# Refining an antibody Fv against a Streptomyces DUF2267 domain-containing protein

Target sequence: MSATHTAEFEHVIHTANIWLKAVSEALETEDRHLAHRVLRTWLHTLRDRLTVDAAANFAAQLPELLRGVYYDGWVPSSVPVKYDRTAFVNRFAQEAMVSTEAVPRIVPAVTDTVRGRLSPGQLDRAMEQLPHGVRTLFEPAPVSA

Starting heavy (HC) and light (LC) chains, each numbered sequentially: VH: EVQLVESGGGLVQPKGSLKLSCAASGFTISDYRQNWVRQAPGKGLEWVARISFLIITQVTYYADSVKDRFTISRDDSQSMLYLQMNNLKTEDTAMYYCVRGEFGYWGQGTSVTVSS VL: DIQMTQSPASLSASVGETVTITCRASGNIYYRLAWFQQKQGKSPQLLVYNTNRLVDGVPSRFSGSGSGTQYSLKINSLQPEDFGSYYCQHGGGRTATFGGGTKLEIK

Backbone model:
């Protein structure tokens, strides 16, 4: 491991670690690998449901290192990937290596954490592009309509 | 329809114990965090305890004022939430509410009076 | 622990007036702020969550706003049924904290 690094890279890593710590706390776990896997999956599954322009606009709000994580493996010519709630849950569970039963608890917890770390309204713009069944997975209402 | 119904309140002497119950219906109790919130007569709302079950294991949290004296628990098969209250103090006198995790659904409360 | 300071403690207003209740957190609560209404002898009811999201069925004269440590509930065109107590609440972490409450009395 190199002992040499720059203050800019230290800042980028520190900021990403703050987000990972916040996600691990929201997931009520000390497992940082799980927190990273869940955050990566959350970013990828949201990214892939957005248009190219919306995905880029959302990315601009992310810390630099997490923006790199967000873009990893992105296929712009294939988006938006039009999956419904069931397909979203199955894809999330597979990529994050969590049970499908846990996904409806995990996704809102991550959404709440990310919302607090972004500029006002930025997450809402992304969420407006989701079909109702997927959007309510990210942002369930506290009281049924 | 979502319903939360508390029971088990009453009059108890200081240093005594009491166990509150909350019957939950209309949802799967393990899908949500659960809370107890209390309100002393003429006073504001005070959060007491939370039980969470997000990924692998349940986790419990308590307000400092009740820590080590109160225990929140649940029984998934009976759809019940509990609050075991030990070493009760006059300051614990309150209406106790069972509240689903996002605070959208509240029970009607059960009254606890701690008095000599 | 995050502390929530709510003001005013009591407020009197006439029907048709606009009132604002404020809540200050001791640290950044990242928009995880809710508002509750409690009428005499009843359980609290959630009005607003995540700062500015109204619960379905809550009249549009209610609105929430804020960021960082400062949050507000605004009631436009006050109606007689709005009488009661109001509480802010931070509940987004491992614990939850309520503000001290505001008693809204209709003149």
């Amino acid at each position: 491991m190199s002992a040499t690094h720059t203050a800019e890279f230290e800042h980028v890593i520190h900021t990403a670690n703050i987000w990972l710590k916040a996600v691990s706390e929201a997931l009520e776990t000390e497992d940082r690998h799980l927190a990273h896997r869940v955050l990566r999956t959350w970013l990828h599954t949201l990214r892939d449901r957005l248009t190219v322009d919306a995905a880029a606009n959302f990315a601009a709000q992310l810390p630099e290192l997490l923006r790199g994580v967000y873009y990893d493996g992105w296929v712009p010519s294939s988006v938006p990937v039009k999956y419904d709630r069931t397909a979203f849950v199955n894809r999330f569970a597979q990529e994050a290596m969590v049970s499908t039963e846990a996904v409806p608890r995990i996704v809102p917890a991550v959404t709440d954490t990310v919302r607090g770390r972004l500029s006002p309204g930025q997450l809402d713009r992304a969420m407006e592009q989701l079909p109702h069944g997927v959007r309510t997975l990210f942002e369930p209402a506290p009281v049924s309509a | 329809e979502v319903q939360l119904v508390e029971s088990g309140g009453g009059l108890v002497q200081p240093k005594g114990s009491l166990k509150l119950s909350c019957a939950a219906s209309g949802f799967t109790i393990s899908d949500y965090r659960q809370n107890w919130v209390r309100q002393a007569p003429g006073k504001g709302l005070e959060w007491v305890a939370r039980i969470s079950f997000l990924i692998i294991t349940q986790v419990t949290y308590y307000a400092d004022s009740v820590k080590d004296r109160f225990t929140i628990s649940r029984d998934d098969s009976q759809s019940m939430l509990y609050l075991q209250m030990n070493n009760l103090k006059t300051e614990d006198t309150a209406m106790y509410y069972c509240v689903r995790g996002e605070f959208g659904y509240w029970g009607q409360g059960t009254s606890v009076t701690v008095s000599s | 622990d995050i502390q929530m300071t709510q003001s005013p403690a009591s407020l009197s207003a006439s029907v048709g007036e606009t009132v604002t209740i404020t809540c200050r957190a001791s640290g950044n609560i990242y928009y995880r702020l809710a508002w509750f209404q409690q009428k005499q002898g009843k359980s609290p009811q959630l009005l607003v969550y995540n700062t500015n999201r109204l619960v379905d069925g809550v009249p549009s004269r209610f609105s929430g706003s804020g960021s960082g440590t400062q949050y507000s509930l605004k009631i436009n065109s006050l109606q007689p049924e709005d009488f009661g107590s109001y509480y802010c609440q931070h509940g987004g972490g491992r614990t939850a904290t309520f503000g001290g409450g505001t008693k809204l009395e209709i003149k």

All structures and binding effects here are computed predictions, plausible estimates rather than measurements.

## 1. HC Ile29Asp, Phe53Glu, Leu54Ile and Val59Lys

This candidate is predicted to bind better than the starting design and becomes the parent sequence. In CDR-H2, HC Ile54 adds contacts with target Leu27 and Ile106, while HC positions 53 and 54 keep their backbone hydrogen bonds to target Arg105. HC Lys59 settles against target Glu28. Fuller hydrophobic contact and complementary charge may both contribute.

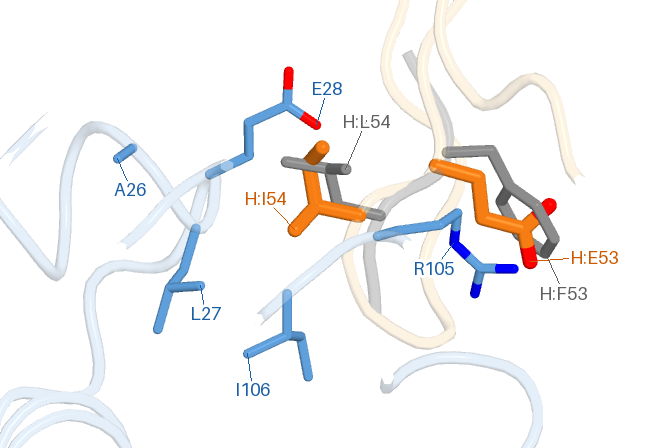
HC Leu54Ile and Phe53Glu near target Leu27, Glu28, Arg105 and Ile106, with old side chains gray, new ones orange and target residues blue. In every panel, a dashed line is a polar contact in that particular model; a bond that most other predictions lack is treated as absent in the text.

## 2. HC Ser30Asp, Glu102Arg and Phe103Trp

These replacements are expected to enhance affinity and are carried forward. In CDR-H3, HC Glu102 only grazes target Pro142, whereas the longer arginine lies against both Pro140 and Pro142. HC Gly101 also gains a backbone-to-backbone hydrogen bond with target Val143. HC Asp30 and Trp103 make no lasting contact, so the likeliest benefit is a closer grip on the target's C-terminal tail.

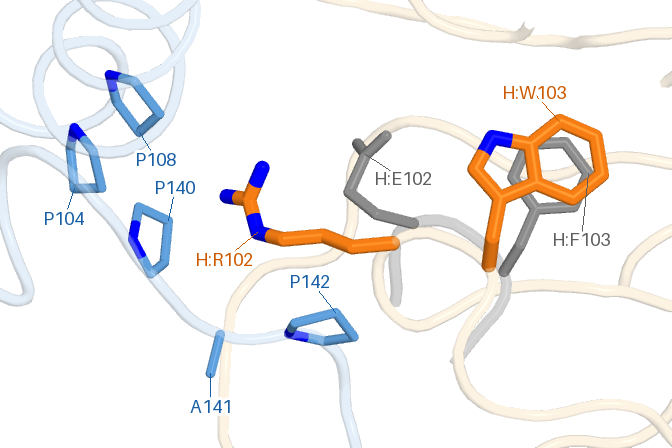
HC Glu102Arg and Phe103Trp near target Pro140, Ala141 and Pro142.

## 3. HC Tyr32Asn, Ser52Tyr and Glu53Pro; LC Tyr30Phe

The candidate scores far below the parent sequence and is dropped. No reliable complex emerges, so only the old contacts offer clues. HC Ser52 hydrogen-bonds to target Glu28, where tyrosine may be too bulky, and proline could distort the backbone through which HC Glu53 holds target Arg105.

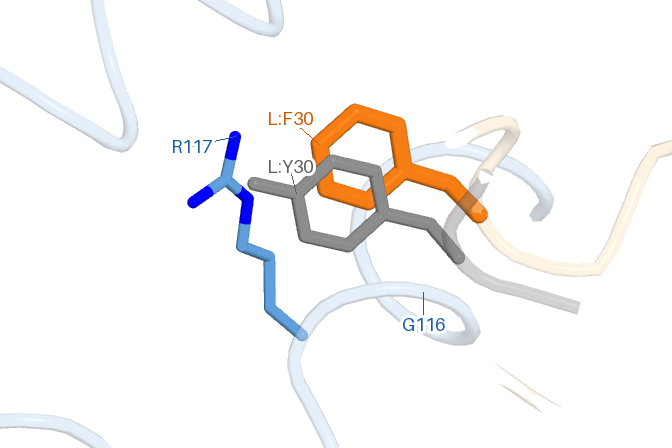
LC Tyr30Phe beside target Gly116 and Arg117.

## 4. HC Asp29Glu and Gly104Asn; LC Tyr30Thr and Tyr31Val

This set is predicted to be deleterious and is not kept. The two CDR-L1 tyrosines cover target Gly116, Arg117 and Pro120, a surface their smaller replacements largely abandon. Glycine leaves a helix face exposed, which suits a flat ring. HC Ile54 and Ile55 also lose backbone hydrogen bonds to target Arg105, and new salt bridges elsewhere apparently fail to compensate.

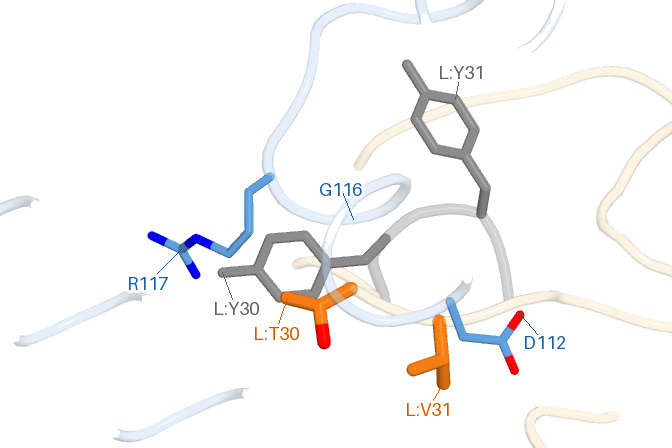
LC Tyr31Val and Tyr30Thr near target Asp112, Gly116 and Arg117, with the old binder superposed on the new pose.

## 5. HC Asp29Thr and Ile54Glu; LC Arg32Lys and Asp56Ala

Predicted binding is far worse, and the parent sequence stays. HC Ile54 nestles among target Leu27, Glu28, Arg105 and Ile106, but glutamate merely brushes Arg105. A negative charge probably fits poorly between hydrophobic residues and another carboxylate. LC Lys32 also gives up the arginine's hydrogen bond to target Thr113.

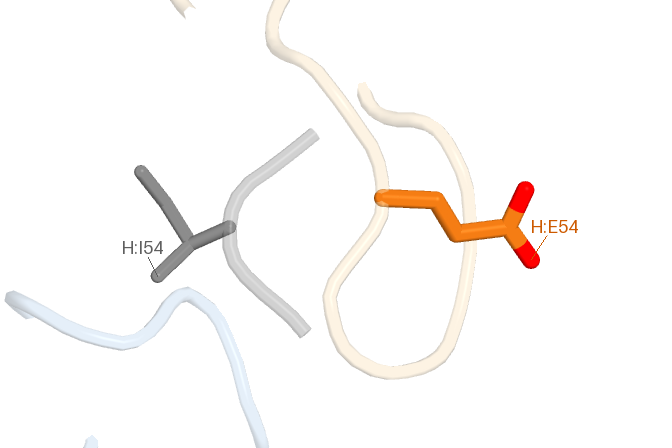
HC Ile54Glu, with the old binder superposed on the new pose and no target residue close enough to draw.

## 6. HC Gly104Ala; LC Tyr31Asn and Arg32Lys

These changes are expected to reduce affinity and are discarded. HC Ala104 gains contact with target Pro142, but the bond between HC Gly101 and target Val143 disappears, suggesting that even a methyl group may shift the loop. LC Asn31 loses the tyrosine's hold on target Gly116 and Pro120.

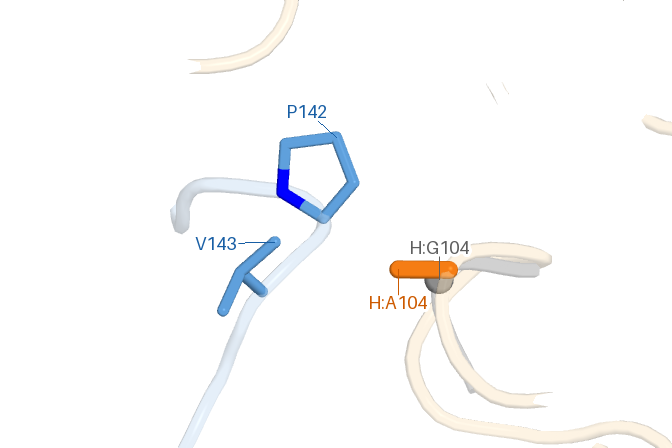
HC Gly104Ala beside target Pro142 and Val143.

## 7. HC Gly104Tyr and Tyr105Val; LC Tyr30Ser

This candidate is predicted to bind much worse and is set aside. HC Tyr104 finds no stable partner, HC Val105 only skims the tail, and HC Gly101 again loses its bond to target Val143. LC Ser30 hydrogen-bonds to target Arg117 but leaves Gly116 uncovered.

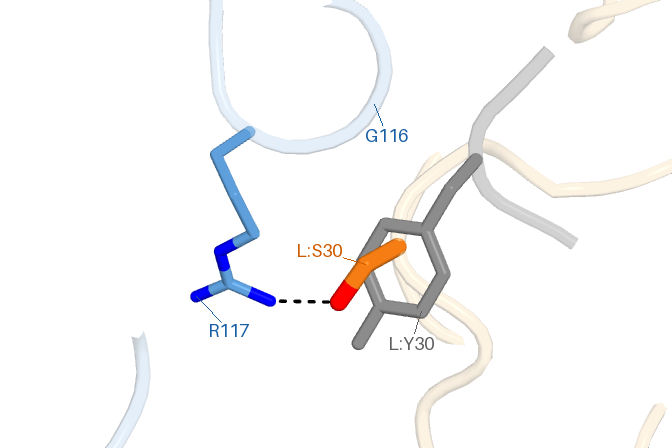
LC Tyr30Ser beside target Gly116 and Arg117.

## 8. HC Ser52Phe; LC Tyr49Arg and Asp56Gln

The combination is predicted to be strongly deleterious and is rejected. Without a dependable pose, the cause is uncertain. Phenylalanine cannot supply HC Ser52's hydrogen bond to target Glu28, and LC Arg49 puts a charge where a framework ring rests on target Pro142.

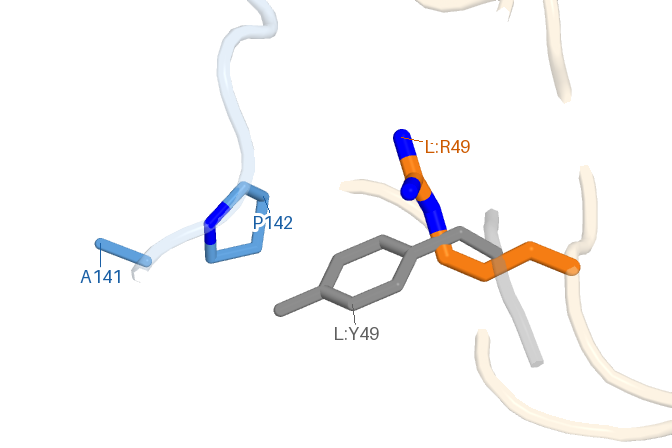
LC Tyr49Arg beside target Ala141 and Pro142.

## 9. HC Ser52Ile, Gly101Arg and Arg102Phe; LC Arg94Gln

The parent sequence stays, as this candidate scores far below it. HC Ile52 cannot hydrogen-bond to target Glu28, and LC Gln94 loses the arginine's contacts with target Glu25. HC Phe102 keeps both proline contacts, while HC Arg101 trades its bond with target Val143 for bonds to Ala141 and Ser144. The losses at the acidic patch may outweigh these additions.

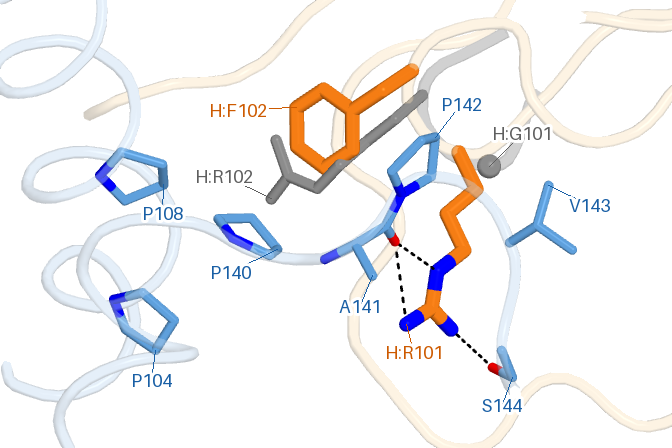
HC Arg102Phe and Gly101Arg along target Pro140 to Ser144.

## 10. HC Tyr32Trp, Ile56Lys and Tyr105Val; LC Arg32Gln

Predicted binding improves, making this the new parent sequence. HC Trp32 offers target Arg105 a larger ring, a good partner for a cation. HC Val105 contacts target Val143 in place of Ala145, joined by HC Val2 in a small hydrophobic cluster. HC Lys56 and LC Gln32 make only glancing contacts. The success of a set containing Tyr105Val suggests that candidate 7 suffered from its other replacements.

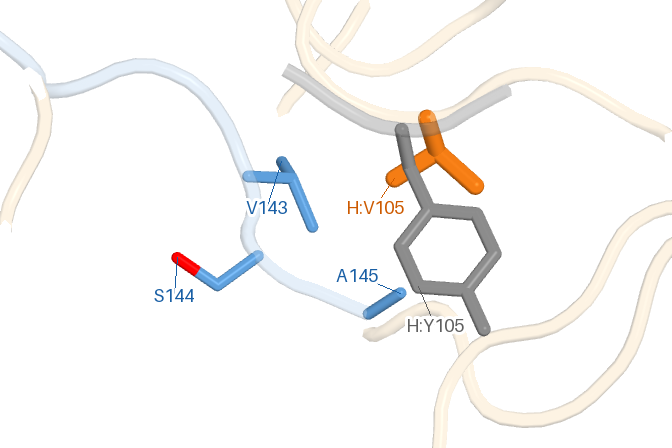
HC Tyr105Val beside target Val143, Ser144 and Ala145.

## 11. HC Trp32Ile, Arg102Ile and Gly104Trp; LC Tyr31Thr

These replacements are expected to reduce affinity sharply and are dropped. HC Ile32 and Ile102 still reach target Arg105 and Pro140, respectively, but HC Trp104 makes no lasting contact. The loop seems to rearrange, losing its hydrogen bond to target Val143 as HC Trp103 engages the tail. LC Thr31 scarcely reaches target Gly116.

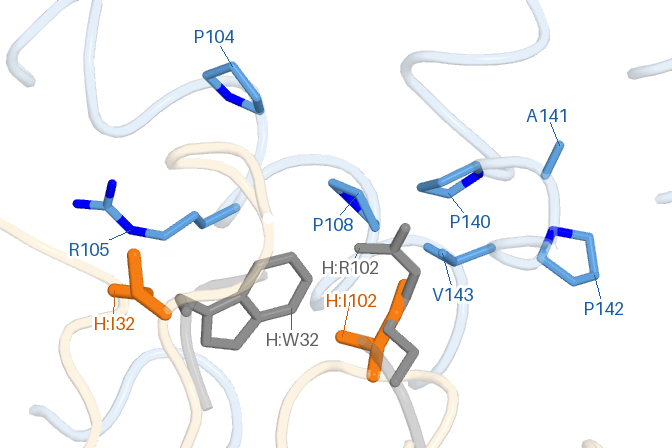
HC Arg102Ile and Trp32Ile near target Arg105 and Pro140 to Val143.

## 12. HC Trp32Asp, Ile55Leu and Arg102Met; LC Tyr49Ile

This set is predicted to be about neutral, so the parent sequence is retained. HC Asp32 loses contact with target Arg105, while HC Leu55 adds target Leu27 to its partners. HC Met102 lies along target Pro140 to Pro142, and LC Ile49 preserves the Pro142 contact. Hydrophobic gains may offset the missing ring.

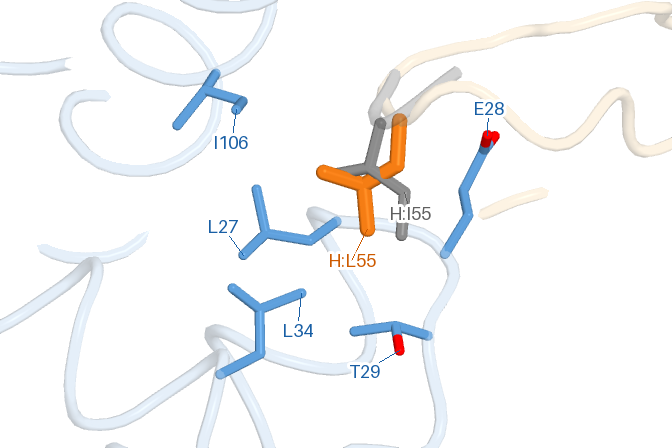
HC Ile55Leu among target Leu27, Thr29, Leu34 and Ile106.

## 13. HC Ser52Asp, Ile54Val, Arg102Tyr and Gly104Arg

Affinity is expected to fall steeply, and the candidate is rejected. No trustworthy pose is available to explain why. HC Asp52 could repel target Glu28, valine may underfill the HC Ile54 site, and HC Arg104 could crowd the tail.

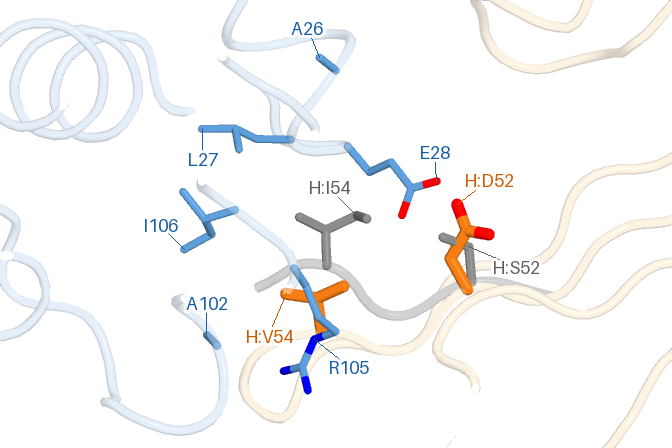
HC Ile54Val and Ser52Asp near target Leu27, Glu28, Arg105 and Ile106, with the candidate superposed on the parent sequence's pose.

## 14. HC Phe27Ala, Arg102Asn and Gly104Arg; LC Asn50Leu

This candidate scores far below the parent sequence and is not adopted. The shorter HC Ala27 and Asn102 let go of target Val143 and Pro140, respectively, and HC Gly101 loses its hydrogen bond. New contacts from HC Arg104 to target Pro142 and LC Leu50 to target Arg115 seem insufficient to make up for a looser tail.

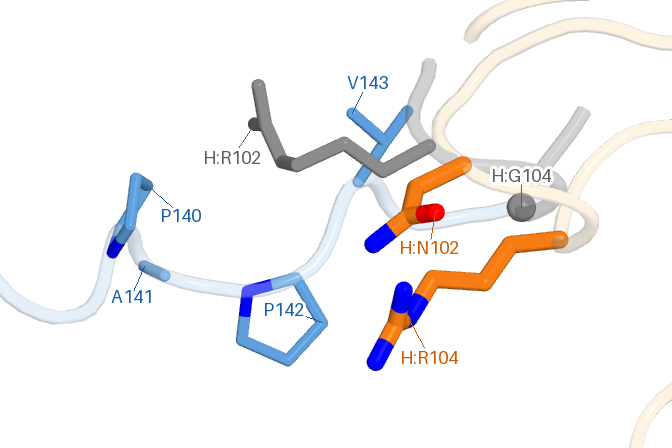
HC Arg102Asn and Gly104Arg along target Pro140 to Val143.

## What the predictions favor

Candidate 10 is the best overall, combining the replacements from candidates 1, 2 and 10, and is predicted to bind far better than the starting design.

Final sequences: VH: EVQLVESGGGLVQPKGSLKLSCAASGFTDDDWRQNWVRQAPGKGLEWVARISEIIKTQKTYYADSVKDRFTISRDDSQSMLYLQMNNLKTEDTAMYYCVRGRWGVWGQGTSVTVSS VL: DIQMTQSPASLSASVGETVTITCRASGNIYYQLAWFQQKQGKSPQLLVYNTNRLVDGVPSRFSGSGSGTQYSLKINSLQPEDFGSYYCQHGGGRTATFGGGTKLEIK

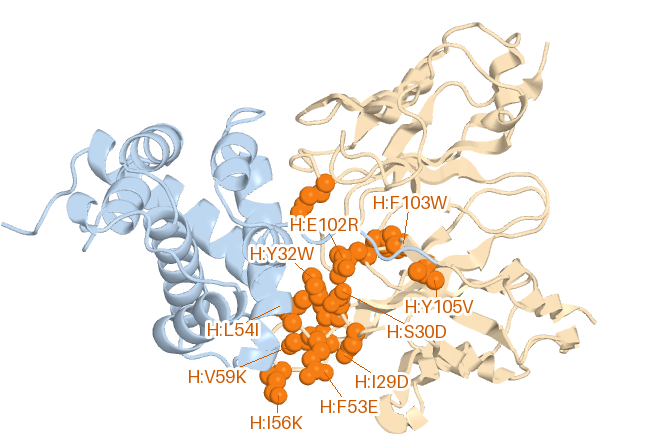
The final complex, with the target pale blue, the binder pale orange and side chains that differ from the start as orange spheres.

Because replacements always come in groups, each preference is an inference. The predictions favor branched hydrophobic side chains at HC 54 and 55, against target Leu27, Leu34 and Ile106. Target Glu28 suits a small hydrogen-bonding serine at HC 52, with HC Arg33 and Lys59 nearby. Target Arg105 takes backbone hydrogen bonds from CDR-H2, while a ring at HC 32 appears helpful but dispensable.

Along the target's tail, the predictions favor a long side chain such as arginine or methionine at HC 102, glycines at HC 101 and 104, and hydrophobic residues around target Pro142 and Val143, including HC Phe27, HC Val105 and LC Tyr49. LC Tyr30 and Tyr31 supply rings to cover target Gly116.

Avoid replacing HC Ser52 or Gly104, putting an acidic residue at HC 54, or shrinking the CDR-L1 tyrosines: every candidate that does so is predicted to bind worse, even when it gains contacts elsewhere.